Target, a GRAM domain-containing protein from a Verrucomicrobiota bacterium: MALSAGTLFVTSKRLLFNGESRNTSITLTKIVDGHVYSDCIRIEKSSGKPDLFSMNAAQARFVLSLVSVLKEQ

Starting binder, a nanobody (VHH): QVQLQESGGGLVMTGGSLRLSCAVSGRTFSLAVVAWFRQAPGKEREFVSGMTLSRGTTYSADSVKDRFTISRDKTKNTVYLQMNSLKPEDTAVYYCAASEFYDKSRRYKPSAYDYWGQGTQVTVSS

Structure prediction before any mutation:
């Protein structure tokens, strides 16, 4: 999956990506796993292909941790 | 990285109690969940009990939920499994496992956990 430019937001219910050509919304309950890489975060969903979002490892770790906390409800 | 070390296993009589410890070291601030699994000879590794590290939410397999309690000591970076009313069918190698991501749909699966200890043997005799 190719990385795309844009801005990633985390809300209490969604991961929102506001890209140059498209906006993507992923309901947190559909996220089943996440992985940190040096230049991106990989988001695995209950269906469909993984999404990759460009960011450094520290940002990726923060996003992953925050998503996990929000999913503990 | 993250290292996990189990301790506290041993031989115990039916009806007895045992407390397992999982010492967690390394990059511990990134962990979201710690869980206990067990594996009896000739069987698949099965989920026992787990705990989220942020809110402390606990979850256990139905077969042990009334007898086993998972807990945590934040000051020692240690997760415990208190096992009461032990039965011969609880005999297994017990493994501590951890993940940097928590998801309710996968929390019972070994594949959801990236870090594993070497295991500690628990033997329950008549």
């Amino acid at each position: 999956m190719a990385l795309s430019a844009g801005t990633l937001f985390v809300t209490s219910k969604r991961l929102l990506f506001n890209g140059e050509s498209r906006n993507t919304s992923i309901t947190l309950t559909k996220i089943v796993d996440g992985h940190v890489y040096s230049d991106c975060i990989r988001i695995e969903k209950s269906s469909g292909k993984p999404d990759l979002f460009s960011m450094n490892a520290a940002q990726a770790r923060f996003v992953l941790s925050l998503v996990s906390v929000l999913k503990e409800q | 990285q993250v290292q996990l070390q189990e301790s506290g296993g041993g031989l115990v009589m039916t009806g007895g109690s045992l407390r397992l410890s999982c010492a967690v070291s390394g990059r511990t601030f990134s962990l979201a969940v710690v869980a206990w699994f067990r594996q009896a000879p000739g069987k698949e590794r099965e989920f026992v009990s787990g705990m989220t590290l942020s809110r402390g939410t606990t979850y256990s397999a139905d077969s042990v939920k009334d007898r086993f309690t998972i807990s945590r000591d934040k000051t020692k970076n240690t997760v415990y499994l208190q096992m009461n009313s032990l039965k011969p069918e609880d005999t297994a190698v017990y493994y501590c496992a951890a993940s940097e991501f928590y998801d309710k749909s996968r929390r019972y699966k070994p594949s959801a956990y990236d870090y594993w200890g070497q295991g500690t043997q628990v033997t329950v005799s008549s």

The target site combines a stretch around I31, V32 and D33, a helix bearing R61, L64, V67, S68, V69 and K71, and the terminal residues E72 and Q73. Numbering runs sequentially along each chain, with no antibody scheme. Every structure and binding effect here is computed, not measured.

Each design makes substitutions in the best binder so far, the incumbent, and is compared with it.

## Design 1

Q: In CDR2, T52 hydrogen-bonds to target E72, and R55 contacts target V69, E72 and Q73. In CDR3, Y102 lies against target K71 and E72. Might the T52V/R55K/Y102A variant be expected to bind more poorly?

A: Yes, far poorer binding is expected, and no reliable pose emerges. Losing the threonine hydroxyl or the aromatic ring could explain this, but the substitutions cannot be separated.

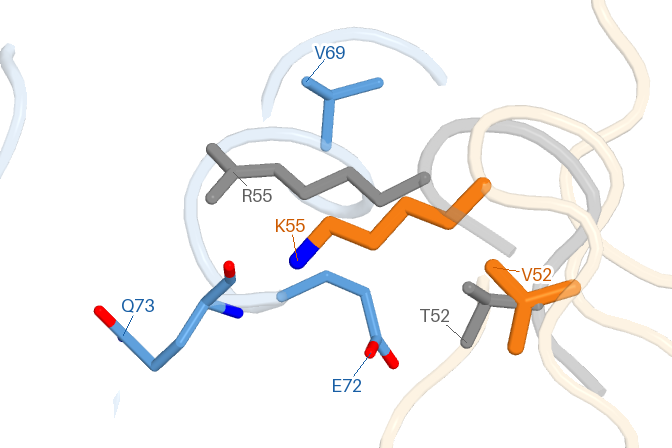
R55K and T52V beside target V69, E72 and Q73, with old side chains gray, new ones orange and target residues blue. In every panel, a dashed line is a polar contact in that particular model; the discussion ignores those that don't recur across predictions.

## Design 2

Q: F101 in CDR3 nestles among target I31, V32, D33, L64, V67 and K71, while Y102 meets target S68, K71 and E72. Is tighter or looser binding predicted after F101Y and Y102F?

A: Looser. Y101 loses target V67 and F102 loses target K71. Binder R55 also drops its backbone hydrogen bond to target E72, and D103 leaves target V32. Adding one hydroxyl and removing another may shift the fit.

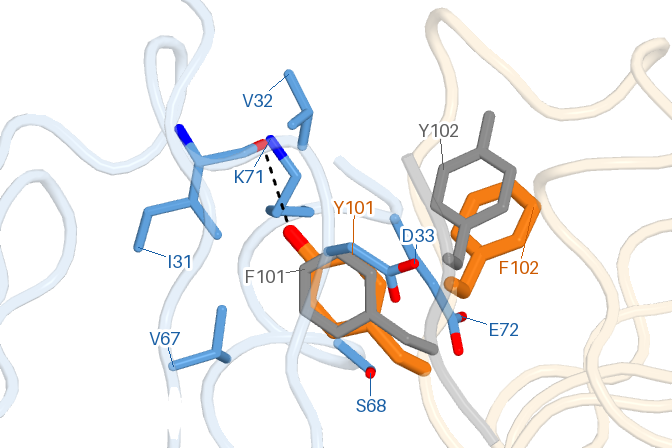
F101Y and Y102F with target I31, V32, D33, V67, S68, K71 and E72.

## Design 3

Q: S30 in CDR1 has no lasting target contact. What does S30D do to predicted binding?

A: Nothing notable, so the incumbent stays. D30 forms a salt bridge with target R61, but the cost of shedding water may offset the attraction.

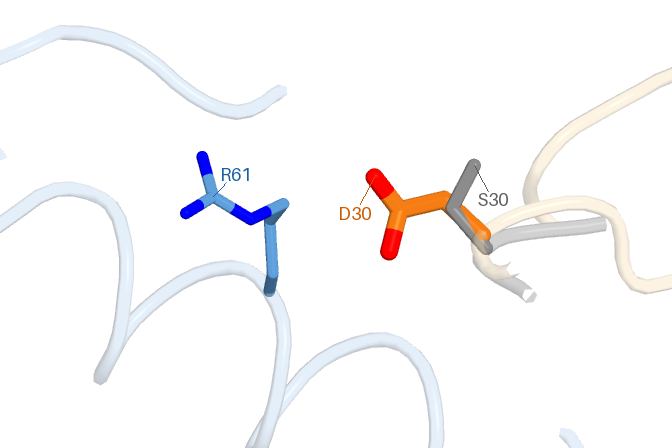
S30D beside target R61.

## Design 4

Q: Binder R55 hydrogen-bonds to the backbone of target V69 and rests against target E72 and Q73. Suppose R55D were present. Would the binder be predicted to become poorer?

A: Yes, far poorer, with no dependable pose. Aspartate's side chain cannot donate that bond and probably repels target E72.

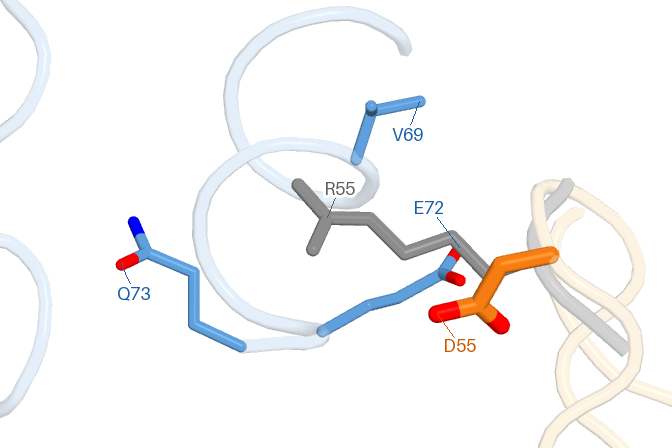
R55D overlaid on the earlier pose, with target V69, E72 and Q73.

## Design 5

Q: R27 in CDR1 touches target R61, another positive residue. Might the R27H variant be expected to bind more poorly?

A: No; predicted binding is similar, and R27 stays. H27 makes no persistent contact, so lost packing may cancel any relief from repulsion.

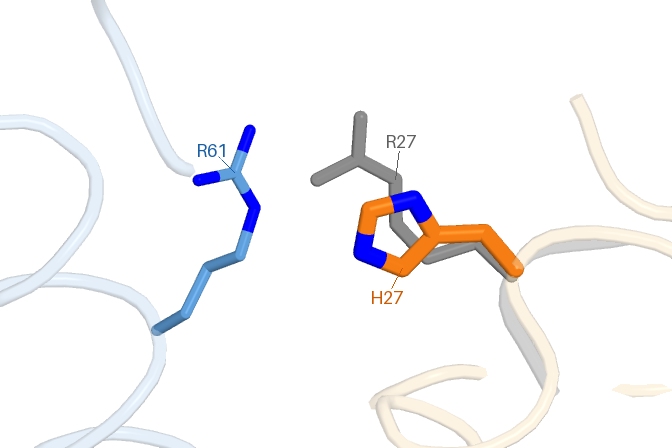
R27H beside target R61.

## Design 6

Q: Binder R27 adjoins target R61, while D103 in CDR3 touches target V32 and salt-bridges target K71. Is tighter or looser binding predicted after R27A and D103N?

A: Much looser, with no convincing pose. Since position 27 tolerates histidine, losing D103's charge is the likelier cause, though it is not isolated.

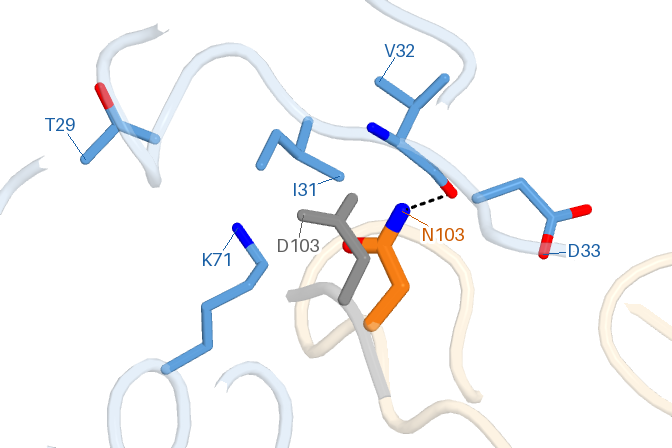
D103N with target T29, I31, V32, D33 and K71.

## Design 7

Q: Binder R55 and D103 sit against the oppositely charged target E72 and K71, respectively. What do R55L and D103G do to predicted binding?

A: They weaken it greatly, leaving the pose uncertain. Both complementary charges disappear, and glycine may also loosen CDR3.

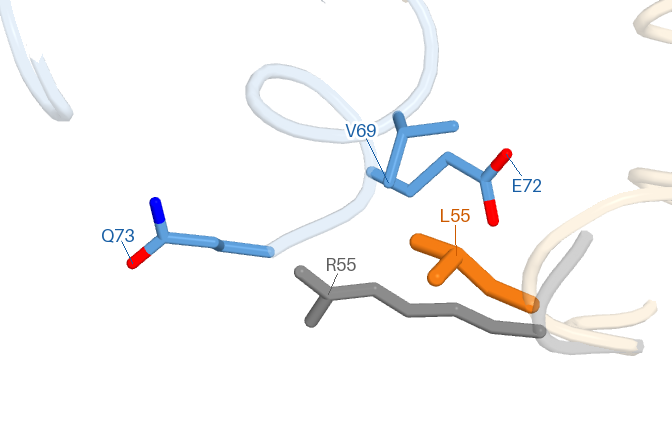
R55L overlaid on the earlier pose, with target V69, E72 and Q73.

## Design 8

Q: S54 in CDR2 grazes target V69 and E72, S105 in CDR3 grazes target V32, and Y102 leans on target K71 and E72. Suppose S54Y, Y102L and S105D were present. Would a poorer binder be expected?

A: Yes, a far poorer one, which cannot be reliably placed. The lost ring at 102, added bulk at 54 or new charge near target D33 could each contribute.

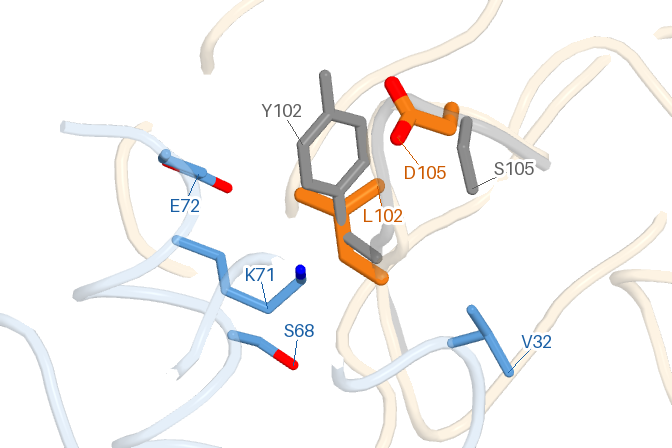
Y102L and S105D with target V32, S68, K71 and E72.

## Design 9

Q: Binder F101 covers the largely hydrophobic patch around target I31, L64 and V67. Might the F101G variant be expected to bind more poorly?

A: Yes, much poorer binding is expected, with no trustworthy pose. Glycine removes the whole side chain, suggesting that the ring anchors the interface.

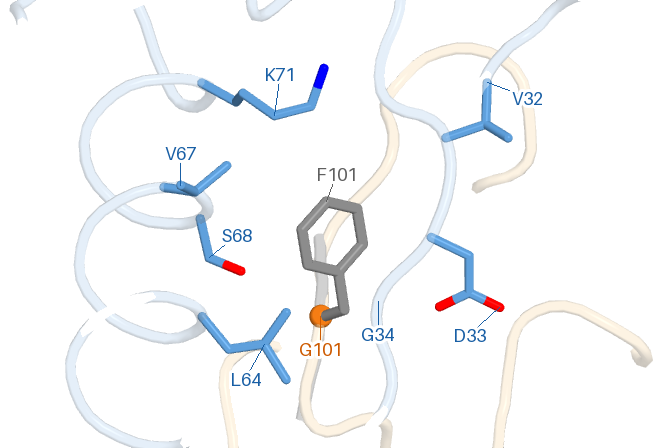
F101G overlaid on the earlier pose, with target V32, D33, L64, V67 and K71.

## Design 10

Q: Binder S54 brushes target V69 and E72, and Y102 presses on target K71 and E72. Is tighter or looser binding predicted after S54E and Y102N?

A: Far looser, and the pose is unresolved. Glutamate may repel target E72, while asparagine probably cannot replace the ring's packing.

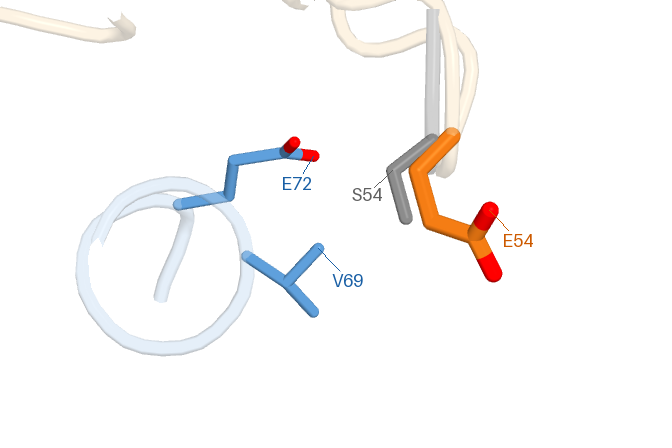
S54E overlaid on the earlier pose, with target V69 and E72.

## Design 11

Q: T57 in CDR2 only skims target E72. What does T57L do to predicted binding?

A: It strengthens it, and this design becomes the incumbent. L57 has no consistent target contact here, so the contacts do not explain the gain.

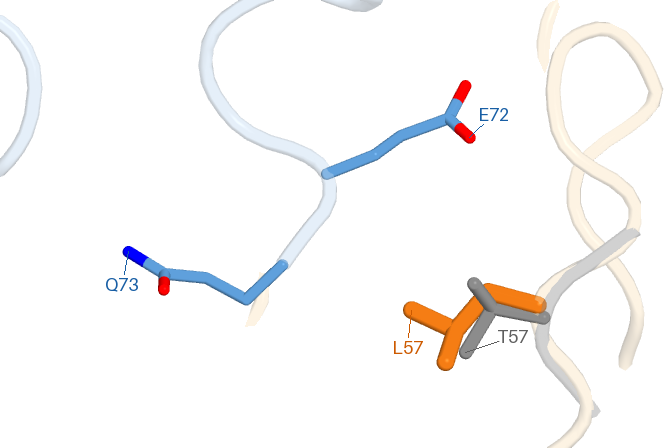
T57L with target E72 and Q73.

## Design 12

Q: Binder F101 spans target I31, V32, D33, L64, V67 and K71. Suppose F101L were present. Would a poorer binder be expected?

A: Yes, a poorer one. L101 retains target V32, D33 and V67 but loses the rest. Leucine is hydrophobic too, yet seems too small to replace the flat ring.

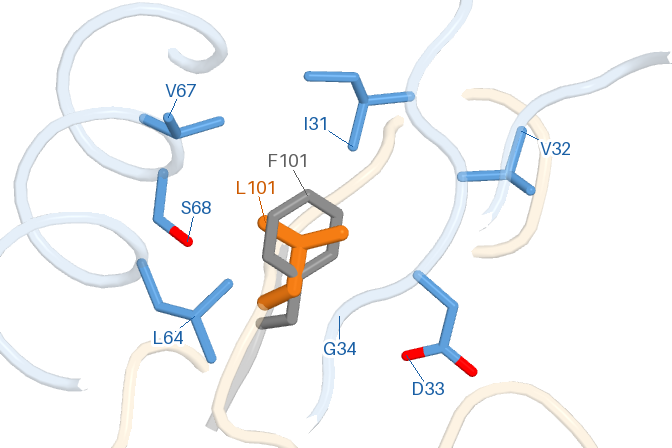
F101L with target I31, V32, D33, L64 and V67.

## Design 13

Q: In the incumbent, R55 touches target E72 and hydrogen-bonds to it through the binder backbone. Y108 in CDR3 has no regular target contact. Might the R55K/Y108R variant be expected to bind more poorly?

A: No; it is predicted to bind better, and both substitutions join T57L in the incumbent. K55 keeps those contacts and adds a hydrogen bond to the backbone of target E72, while R108 finds no stable partner. The added bond may help, but neither substitution is tested alone.

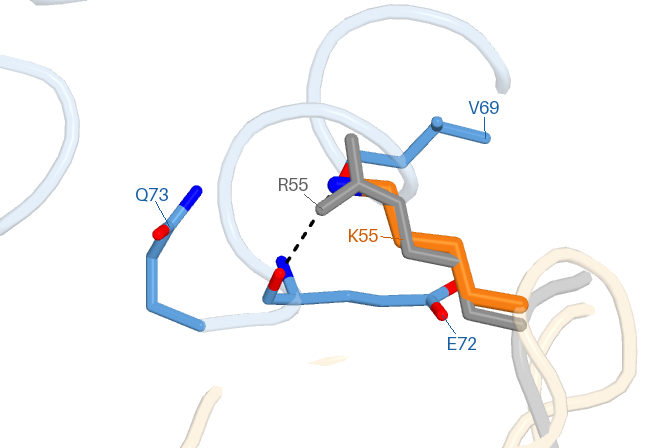
R55K with target V69, E72 and Q73.

## Design 14

Q: Binder T52 sits against target E72 and hydrogen-bonds to it. Is tighter or looser binding predicted after T52W?

A: Much looser, without a credible pose. Tryptophan removes the hydroxyl and probably crowds the end of the target helix.

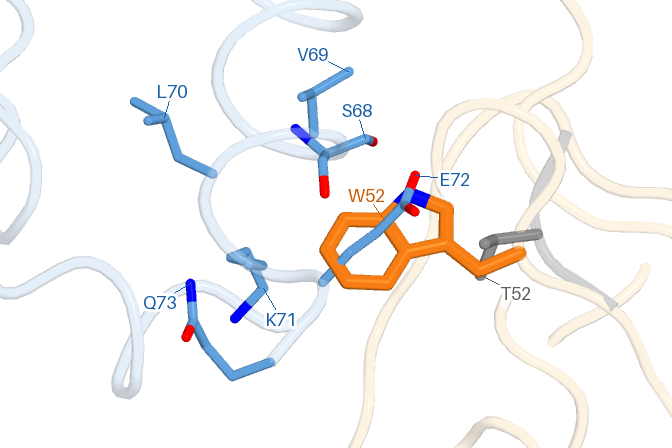
T52W overlaid on the earlier pose, with target S68 through Q73.

## Design 15

Q: Binder S30 still lacks a lasting target contact. What does S30D do to predicted binding in this incumbent?

A: Nothing notable, and it is not kept. The salt bridge to target R61 forms again, apparently with little net benefit.

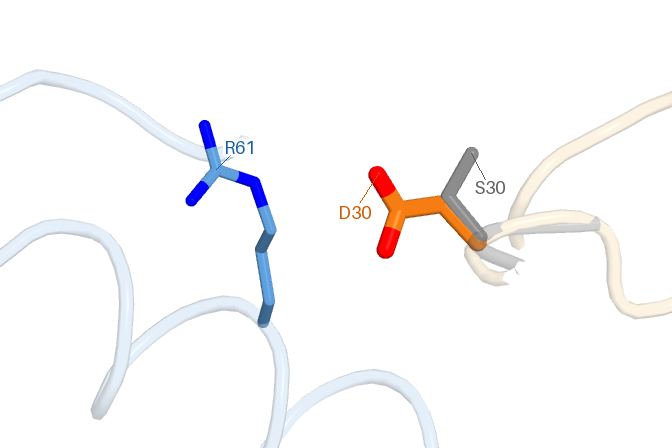
S30D with target R61.

## Design 16

Q: F29 and S30 in CDR1 make no sustained target contact, and E100 in CDR3 grazes target L64 and S68. Suppose F29L, S30D and E100I were present. Would a poorer binder be expected?

A: No, a better one, which becomes the incumbent. I100 settles against target L64, D30 salt-bridges target R61, and L29 has no stable partner. Since S30D alone changes little, replacing a charge with a hydrophobic side chain beside L64 is a plausible cause, although F29L or the combination may matter.

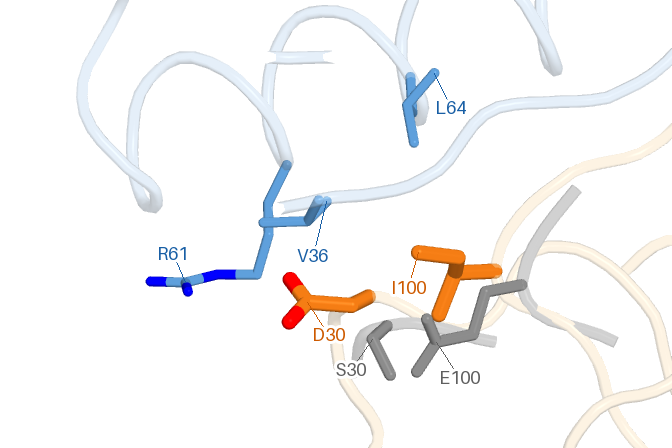
E100I and S30D with target V36, R61 and L64.

## Design 17

Q: Binder F101 contacts target D33 as well as the nonpolar I31, V32, L64 and V67. Might the F101K variant be expected to bind more poorly?

A: Yes, far poorer binding is expected, with no well-defined pose. Burying a charge in this patch probably costs more than pairing with target D33 could repay.

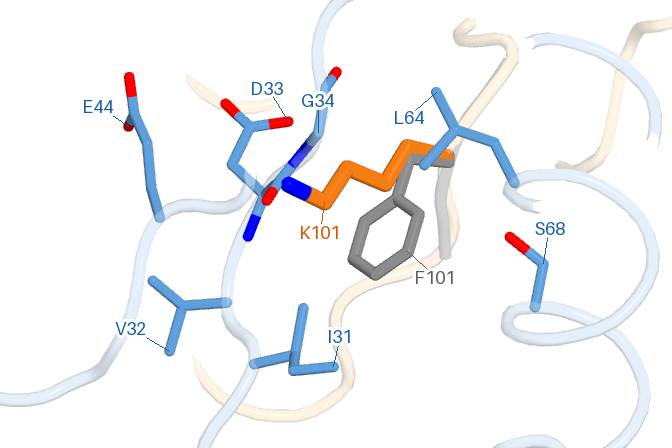
F101K overlaid on the earlier pose, with target I31, V32, D33, E44 and L64.

## The resulting binder

The best binder overall is design 16: QVQLQESGGGLVMTGGSLRLSCAVSGRTLDLAVVAWFRQAPGKEREFVSGMTLSKGLTYSADSVKDRFTISRDKTKNTVYLQMNSLKPEDTAVYYCAASIFYDKSRRRKPSAYDYWGQGTQVTVSS

It carries F29L, S30D, R55K, T57L, E100I and Y108R and is predicted to bind far better than the start. In its confidently modelled interface, L57 touches target Q73, and K55 hydrogen-bonds to the backbones of target V69 and E72.

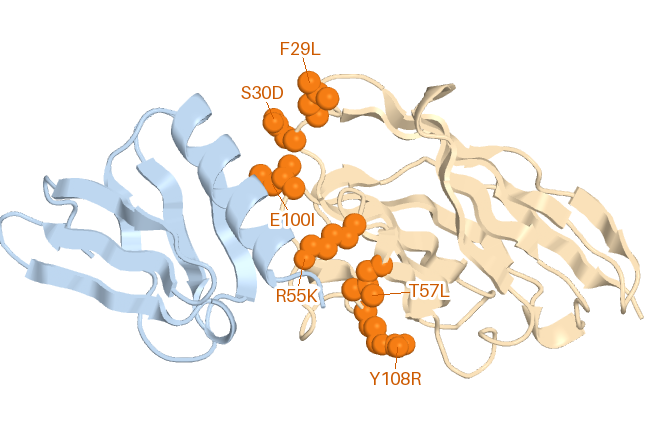
The final complex, with the target pale blue, the binder pale orange and side chains that differ from the start as orange spheres.

## What this target wants

The predictions favor phenylalanine at binder position 101, on the hydrophobic patch between the target's strand and helix. Beside it, they favor Y102 against target K71 and E72, and an acidic D103 paired with K71, though these positions change only alongside others. Binder R106 pairs with target D33 but is untested.

Around target E72, they favor a small hydrogen-bonding side chain at binder position 52 and a positive one at 55. Leucine at 57 improves predicted binding by itself, while a hydrophobic residue at 100 is supported only in combination.

They argue against shrinking or charging binder position 101, placing an acid at 55, adding bulk at 52 and, less certainly, removing the ring at 102 or the charge at 103. Adjusting charges near target R61 alone brings little predicted benefit.